User: A protein surface that mixes oily and charged side chains poses a problem: a binder gains by covering the oily ones but pays for stripping water from the charges. How does a nanobody manage that on this winged helix-turn-helix protein from Amycolatopsis?

Target: MQITITPPLAPEDRLFLEDAAEGGALAHRARIVLLAAEGMAVKDIVTTLGVSKPTVILWRKRYAAEGIAGLADRPKPGRPRRVRPVVP

Starting nanobody: QVQLVESGGGLVQAGGSLRLSCTASGRLDDNYILAWFRQAPGKEREFLATVYVRNDRAYYMDSVKGRFTISRDKGKNTVYLQMDSLKPEDTAVYYCTANNVRRKSEKYWGQGTQVTVSS

Predicted complex (target, then binder):
Amino acid sequence: MQITITPPLAPEDRLFLEDAAEGGALAHRARIVLLAAEGMAVKDIVTTLGVSKPTVILWRKRYAAEGIAGLADRPKPGRPRRVRPVVP
Amino acid sequence: QVQLVESGGGLVQAGGSLRLSCTASGRLDDNYILAWFRQAPGKEREFLATVYVRNDRAYYMDSVKGRFTISRDKGKNTVYLQMDSLKPEDTAVYYCTANNVRRKSEKYWGQGTQVTVSS
Repeated sequence: MQITITPPLAPEDRLFLEDAAEGGALAHRARIVLLAAEGMAVKDIVTTLGVSKPTVILWRKRYAAEGIAGLADRPKPGRPRRVRPVVP
Repeated sequence: QVQLVESGGGLVQAGGSLRLSCTASGRLDDNYILAWFRQAPGKEREFLATVYVRNDRAYYMDSVKGRFTISRDKGKNTVYLQMDSLKPEDTAVYYCTANNVRRKSEKYWGQGTQVTVSS
């Protein structure tokens, strides 16, 4: 038996996720991760939180790849996309 | 960046107590999670306990729950691990960590402090 797919909650992340889940900009993202870690199916997370299925999948993927840092919006990157301002 | 220095390790008899300290240099704002890990010879690092700077809430692994207590001073640059009812199995190097929860960045680790529990 290879690696069993389980909700990927690193124990040290729990406090941040629980705090973020209480409110604020990251609340839905944190709630998605916490519910998934408890074994809730994607469709039930959608119903429970009133979020779209793509949203649930996105934030689970982000957390799995980057941990709690993946749940934050990237703070303003320092400059806009690859395009510099078109200034004559 | 953040530098972490652990202290307070040493030799203690089984059943005894020890208090570890971890002092951070640099800025630790409300976006940091502080944690204690340990690593015994030949074993992988083991997460023990964490505290969130923003609200001082703590979480413990079952292996140390009830025996270890994580706390911070009011200056918020020092985190402690109070270890009671120590067992020889607690012998390890203990590490403090700091992790920024808003940006993808490396987790910061201290150099470690040795705790040896004799029977």

Reply: We can compare each design with the reference, the best one so far. Every structure and outcome here is computed, with nothing measured in a lab. Mutations are always in the binder, and numbering runs sequentially along each chain, not by an antibody scheme. The first reference is the starting nanobody, which has no reliable placement on the target.

User: Does the R54->E design hold the target more tightly?

Reply: Seemingly not; its predicted grip loosens. This CDR2 mutation turns a positive charge negative, but neither version settles into a trustworthy pose, so contacts cannot explain the loss.

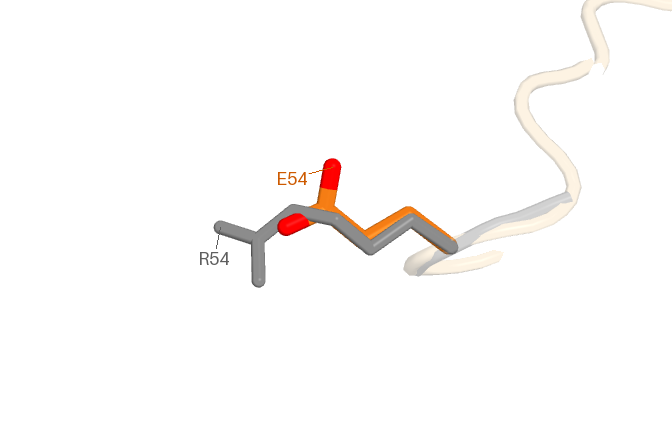
R54->E, with the old binder laid onto the new pose, shows the old side chain in gray and the new in orange; target residues, otherwise blue, are too distant to appear. Dashes in these pictures mark polar contacts in a single prediction; some don't hold up in repeat predictions, and the text doesn't count them.

User: Pick the word for binding with V101->L/K107->R: stronger or weaker?

Reply: Weaker, by prediction. Both CDR3 mutations keep their chemical character while adding bulk. Placement remains uncertain, and neither can be blamed alone.

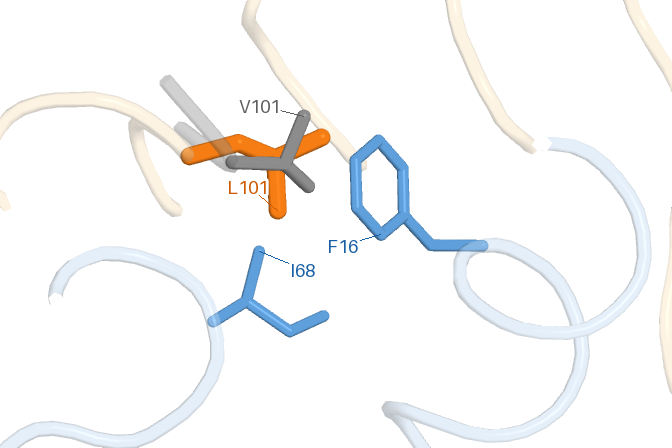
V101->L is shown with target F16 and I68.

User: Does Y59->K/K104->L improve complementarity at the interface?

Reply: No, modelled binding worsens. CDR2 trades an aromatic ring for a charge and CDR3 trades a charge for a hydrocarbon, with no dependable pose to show which matters.

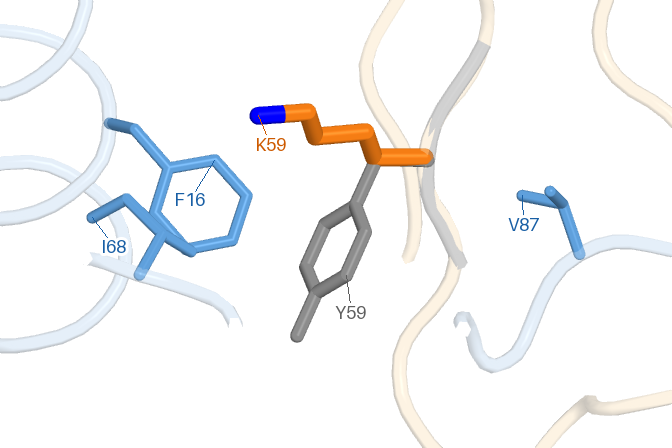
Y59->K is shown with target F16, I68 and V87, the old binder laid onto the new pose.

User: Is T50->I/R54->Q likely to strengthen binding?

Reply: No, it is predicted to weaken it. Both designs that remove binder R54 fare worse, hinting that this CDR2 charge is useful, but T50->I confounds the comparison and the pose is still unresolved.

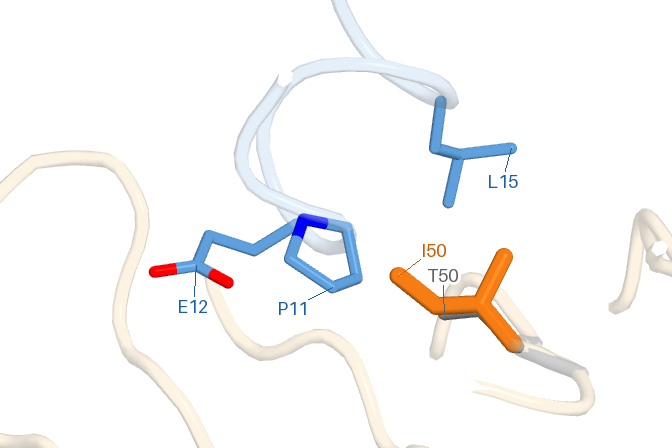
T50->I is shown with target P11, E12 and L15, the old binder laid onto the new pose.

User: Predict the direction in which R57->K/Y59->W shifts affinity.

Reply: Neither direction; computed affinity is about unchanged. A pose does emerge, with CDR2's W59 lying against target R14 and L15 and its K57 grazing L15. These contacts bring no clear gain, so the starting nanobody remains the reference.

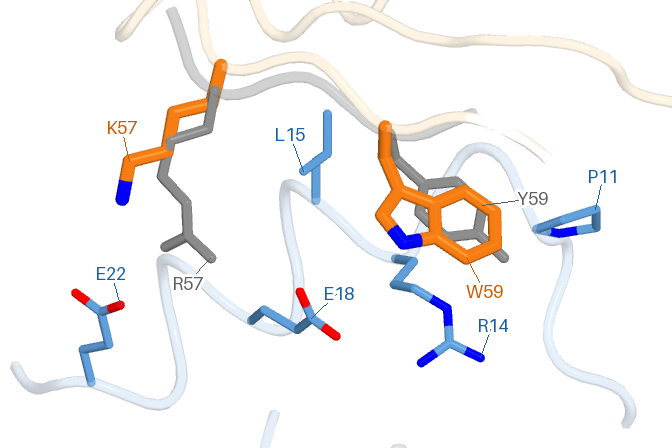
R57->K/Y59->W is shown with target P11, R14, L15, E18 and E22.

User: I'm curious whether K104->R leaves the target bound more firmly than the reference does.

Reply: No, about as firmly, in the prediction. The CDR3 arginine rests against target E66, where the lysine had no definite placement, but the mutation is not kept.

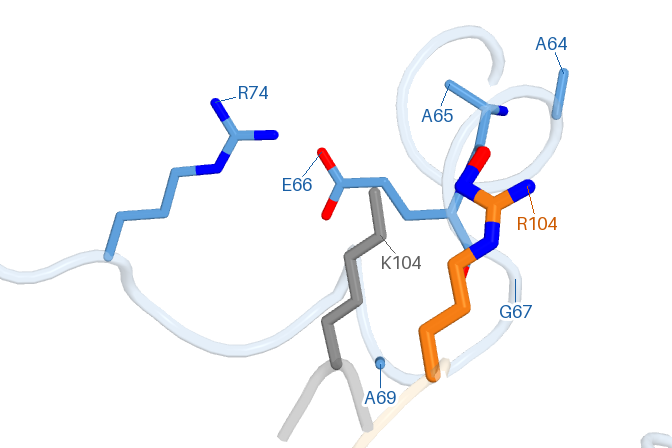
K104->R is shown with target residues including E66, A69 and R74.

User: Does the Y52->L design hold on more tightly?

Reply: Seemingly yes, and by a large predicted margin. Where the tyrosine version had no settled pose, L52 in CDR2 nestles against target L15, F16 and D19, neighbors along a helix. A compact, branched hydrocarbon plausibly fits the leucine and phenylalanine better than a long, rigid ring with a hydroxyl does. This design becomes the reference.

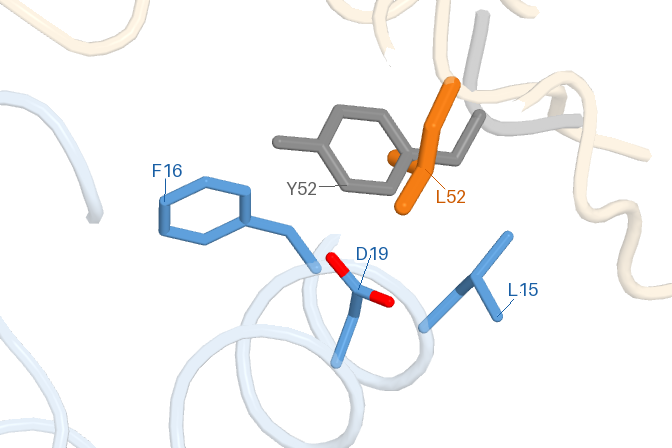
Y52->L is shown with target L15, F16 and D19.

User: Stronger or weaker with A58->T/V101->L?

Reply: Much weaker, as modelled. In the reference, A58 in CDR2 only brushes target L15, while V101 in CDR3 sits against target F16 and I68. With both enlarged, the pose becomes unreliable. Crowding is a reasonable guess, though it could arise at either position.

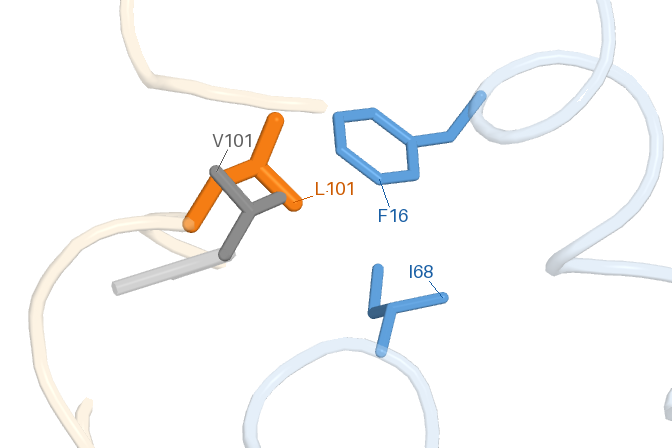
V101->L is shown beside target F16 and I68.

User: Does K104->R/E106->P improve complementarity?

Reply: Yes, predicted binding improves. Binder K104 simply touched target E66, whereas R104 forms a salt bridge with it and lies against target R74 despite their like charges. Binder R102 also gains a salt bridge to target D73.

Position 106 makes no steady contact before or after, but proline may stiffen CDR3, and it removes a negative charge. K104->R alone was neutral in an earlier background, so the credit stays with the pair. Both join Y52->L in the reference.

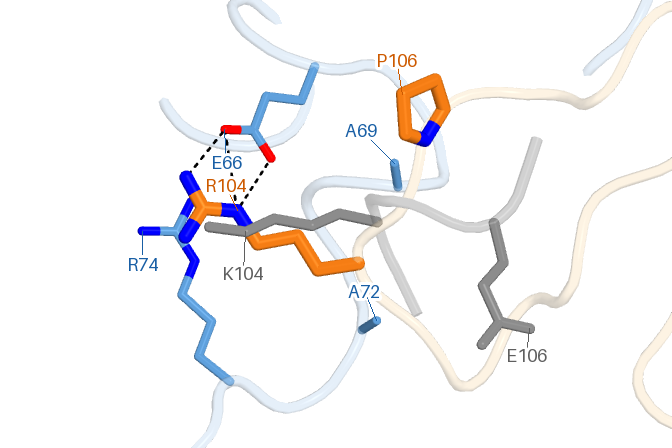
K104->R/E106->P is shown with target E66, A69, A72 and R74, the old binder laid onto the new pose.

User: Which way does L52->R shift affinity?

Reply: Downward; expected affinity drops sharply. Arginine still touches target L15, F16 and D19, and even adds a salt bridge to D19. Presumably, holding a charge against the oily L15 and F16 costs more than the bridge repays. Together with the tyrosine result, this suggests that position 52 suits a compact, nonpolar side chain.

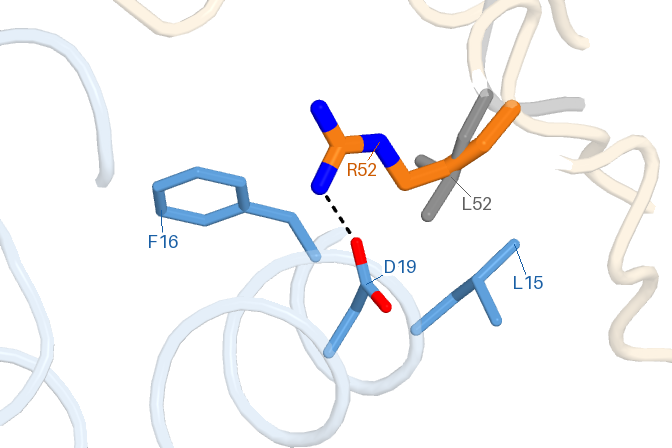
L52->R is shown with target L15, F16 and D19.

User: Does I33->R/R102->M leave the target bound more firmly?

Reply: No, far less firmly, by prediction. In CDR1, I33 covered target F16; R33 instead bridges to target D13 and hydrogen-bonds to the backbone of E12. In CDR3, M102 gives up the bridge to target D73 and lies against F16, L26 and A72.

Elsewhere, binder V101 gains a backbone-to-backbone hydrogen bond with target A69, and binder R104 shifts its packing from target R74 to E66. The new contacts apparently cannot replace the old, though the two mutations cannot be separated.

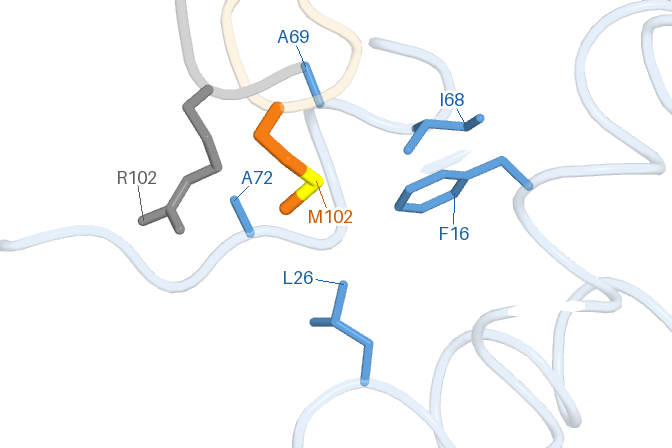
R102->M is shown with target F16, L26, I68, A69 and A72, the old binder laid onto the new pose.

User: Does the Y59->R/V101->A design grip more tightly?

Reply: Seemingly yes; its computed grip tightens. Binder Y59 leaned on target L15. R59 keeps that contact, hydrogen-bonds to the backbone of target P11 and lies along target R14, despite the shared positive charge. Binder A101 still touches target F16 but lets go of I68. Arginine's reach may help, or alanine may let CDR3 sit more comfortably. Both mutations enter the reference.

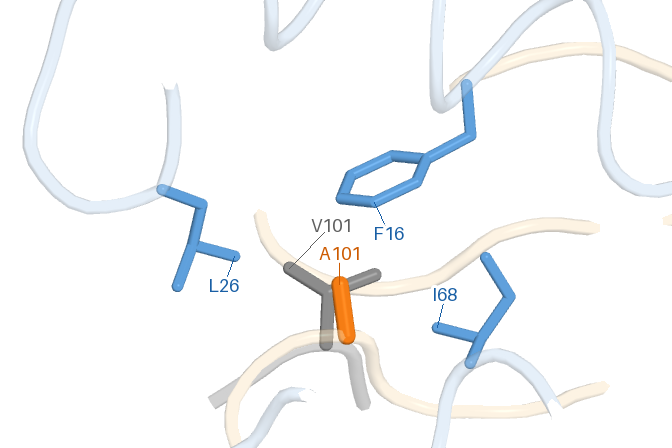
V101->A is shown with target F16, L26 and I68.

User: Which word fits binding with N55->F/R59->L, stronger or weaker?

Reply: Weaker, with a large predicted loss. In CDR2, N55 hydrogen-bonded to target D19 and R59 to the backbone of target P11. Neither oily side chain can make those bonds, which may be why no credible pose remains.

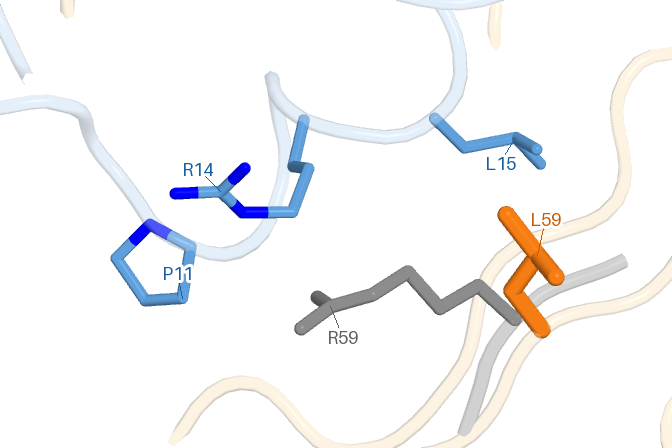
R59->L is shown with target P11, R14 and L15, the variant laid onto the earlier design's pose.

User: Does N55->K/N99->W make the interface more complementary?

Reply: No, modelled binding worsens greatly. Binder K55 replaces the hydrogen bond to target D19 with salt bridges to D19 and E22. In CDR3, N99 skimmed target I68, whereas W99 presses on target E12, as binder K107 now does too. The contacts do not explain the loss, although tryptophan's bulk could be disturbing the loop.

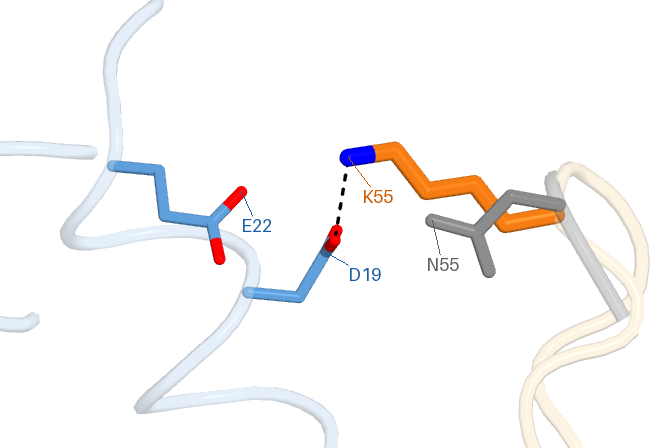
N55->K is shown with target D19 and E22.

User: Is R57->G/R59->I likely to strengthen binding?

Reply: No, it is expected to weaken it severely. Binder R57 lay across target L15 and bridged to D19 and E22, while binder R59 bonded to the target's backbone at P11. Without them, the placement becomes uncertain. Arginine probably suits this helix because its stem can cover leucine while its tip reaches polar partners.

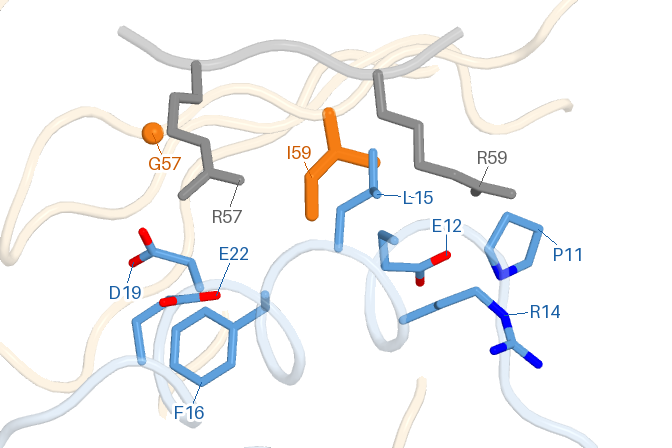
R57->G/R59->I is shown with target residues including P11, L15, D19 and E22.

User: Predict how I33->R/R104->K moves affinity.

Reply: Downward, and steeply in the prediction. Binder R33 keeps isoleucine's contact with target I68 and bridges to D13, but leaves F16. Binder K104 touches target E66 without arginine's salt bridge, and binder R102 loses contact with target L26. Either mutation could be responsible, though both designs containing R33 give up its position's contact with F16.

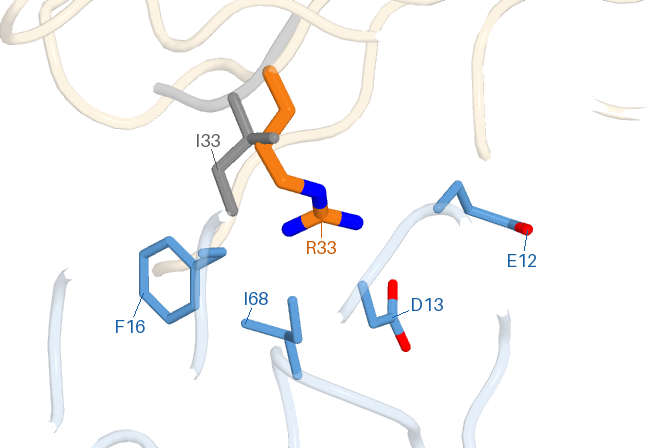
I33->R is shown with target E12, D13, F16 and I68.

User: I wonder whether N99->R leaves the target more firmly bound.

Reply: No, much less firmly, as computed. A glancing contact with target I68 gives way to a salt bridge with target D13, so the contacts alone do not account for it. Since the W99 design also suffers, this part of CDR3 may have little room for a large side chain.

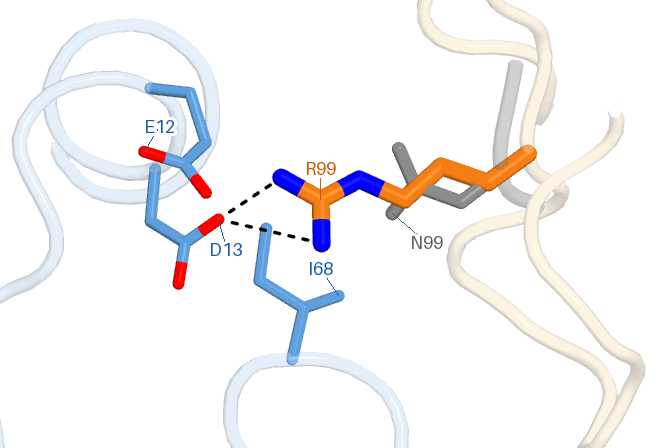
N99->R is shown with target E12, D13 and I68.

User: Does the I33->Q/R59->K design hold the target more tightly?

Reply: Seemingly not; its predicted hold loosens. Binder Q33 exchanges isoleucine's contacts with target F16 and I68 for a hydrogen bond to the backbone of E12. Binder K59 retains target L15 but loses the P11 bond and the R14 contact. Either loss could matter, and the reference stands.

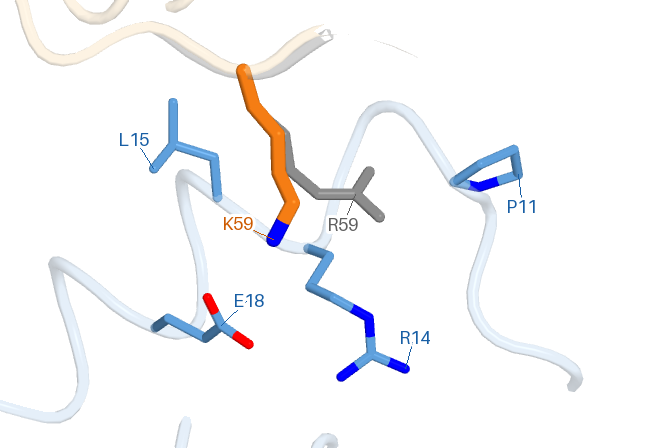
R59->K is shown with target P11, R14, L15 and E18.

User: Which design is best overall, and what does this target want from a binder?

Reply: The best carries Y52->L/Y59->R/V101->A/K104->R/E106->P. It has a confidently modelled interface and is predicted to bind far better than the start.

Final nanobody: QVQLVESGGGLVQAGGSLRLSCTASGRLDDNYILAWFRQAPGKEREFLATVLVRNDRARYMDSVKGRFTISRDKGKNTVYLQMDSLKPEDTAVYYCTANNARRRSPKYWGQGTQVTVSS

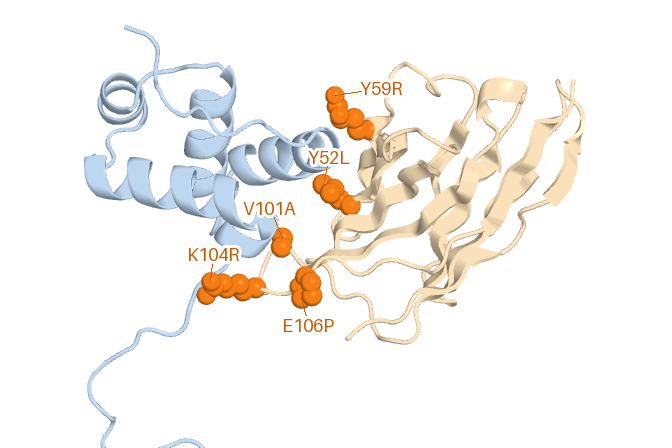
The whole final complex is shown with the target pale blue, the binder pale orange and the side chains that differ from the start as orange spheres.

The predictions favor modestly sized nonpolar side chains over target L15, F16 and I68. Binder L52 has the clearest support, since it is tested alone, with I33 and A101 completing the cover. Binder T50 also meets target L15, while framework F37, F47 and M61 rest against the target's P11 and E12 region.

Around that center, they favor positive charges and hydrogen-bond donors in particular places. Binder R54, N55 and R57 engage target D19, with R57 also reaching E22, and binder R59 bonds to the backbone of target P11. Binder R102, R104 and K107 pair with target D73, E66 and E12, respectively. Most of these preferences rest on paired mutations, so they are less certain.

The predictions argue against tyrosine or arginine at binder position 52 and large residues at 99, and more tentatively against polar residues at 33, leucine at 101 and removing the CDR2 arginines. An added salt bridge is not enough: charge appears to help around the oily patch, provided the nonpolar fit at its center is preserved.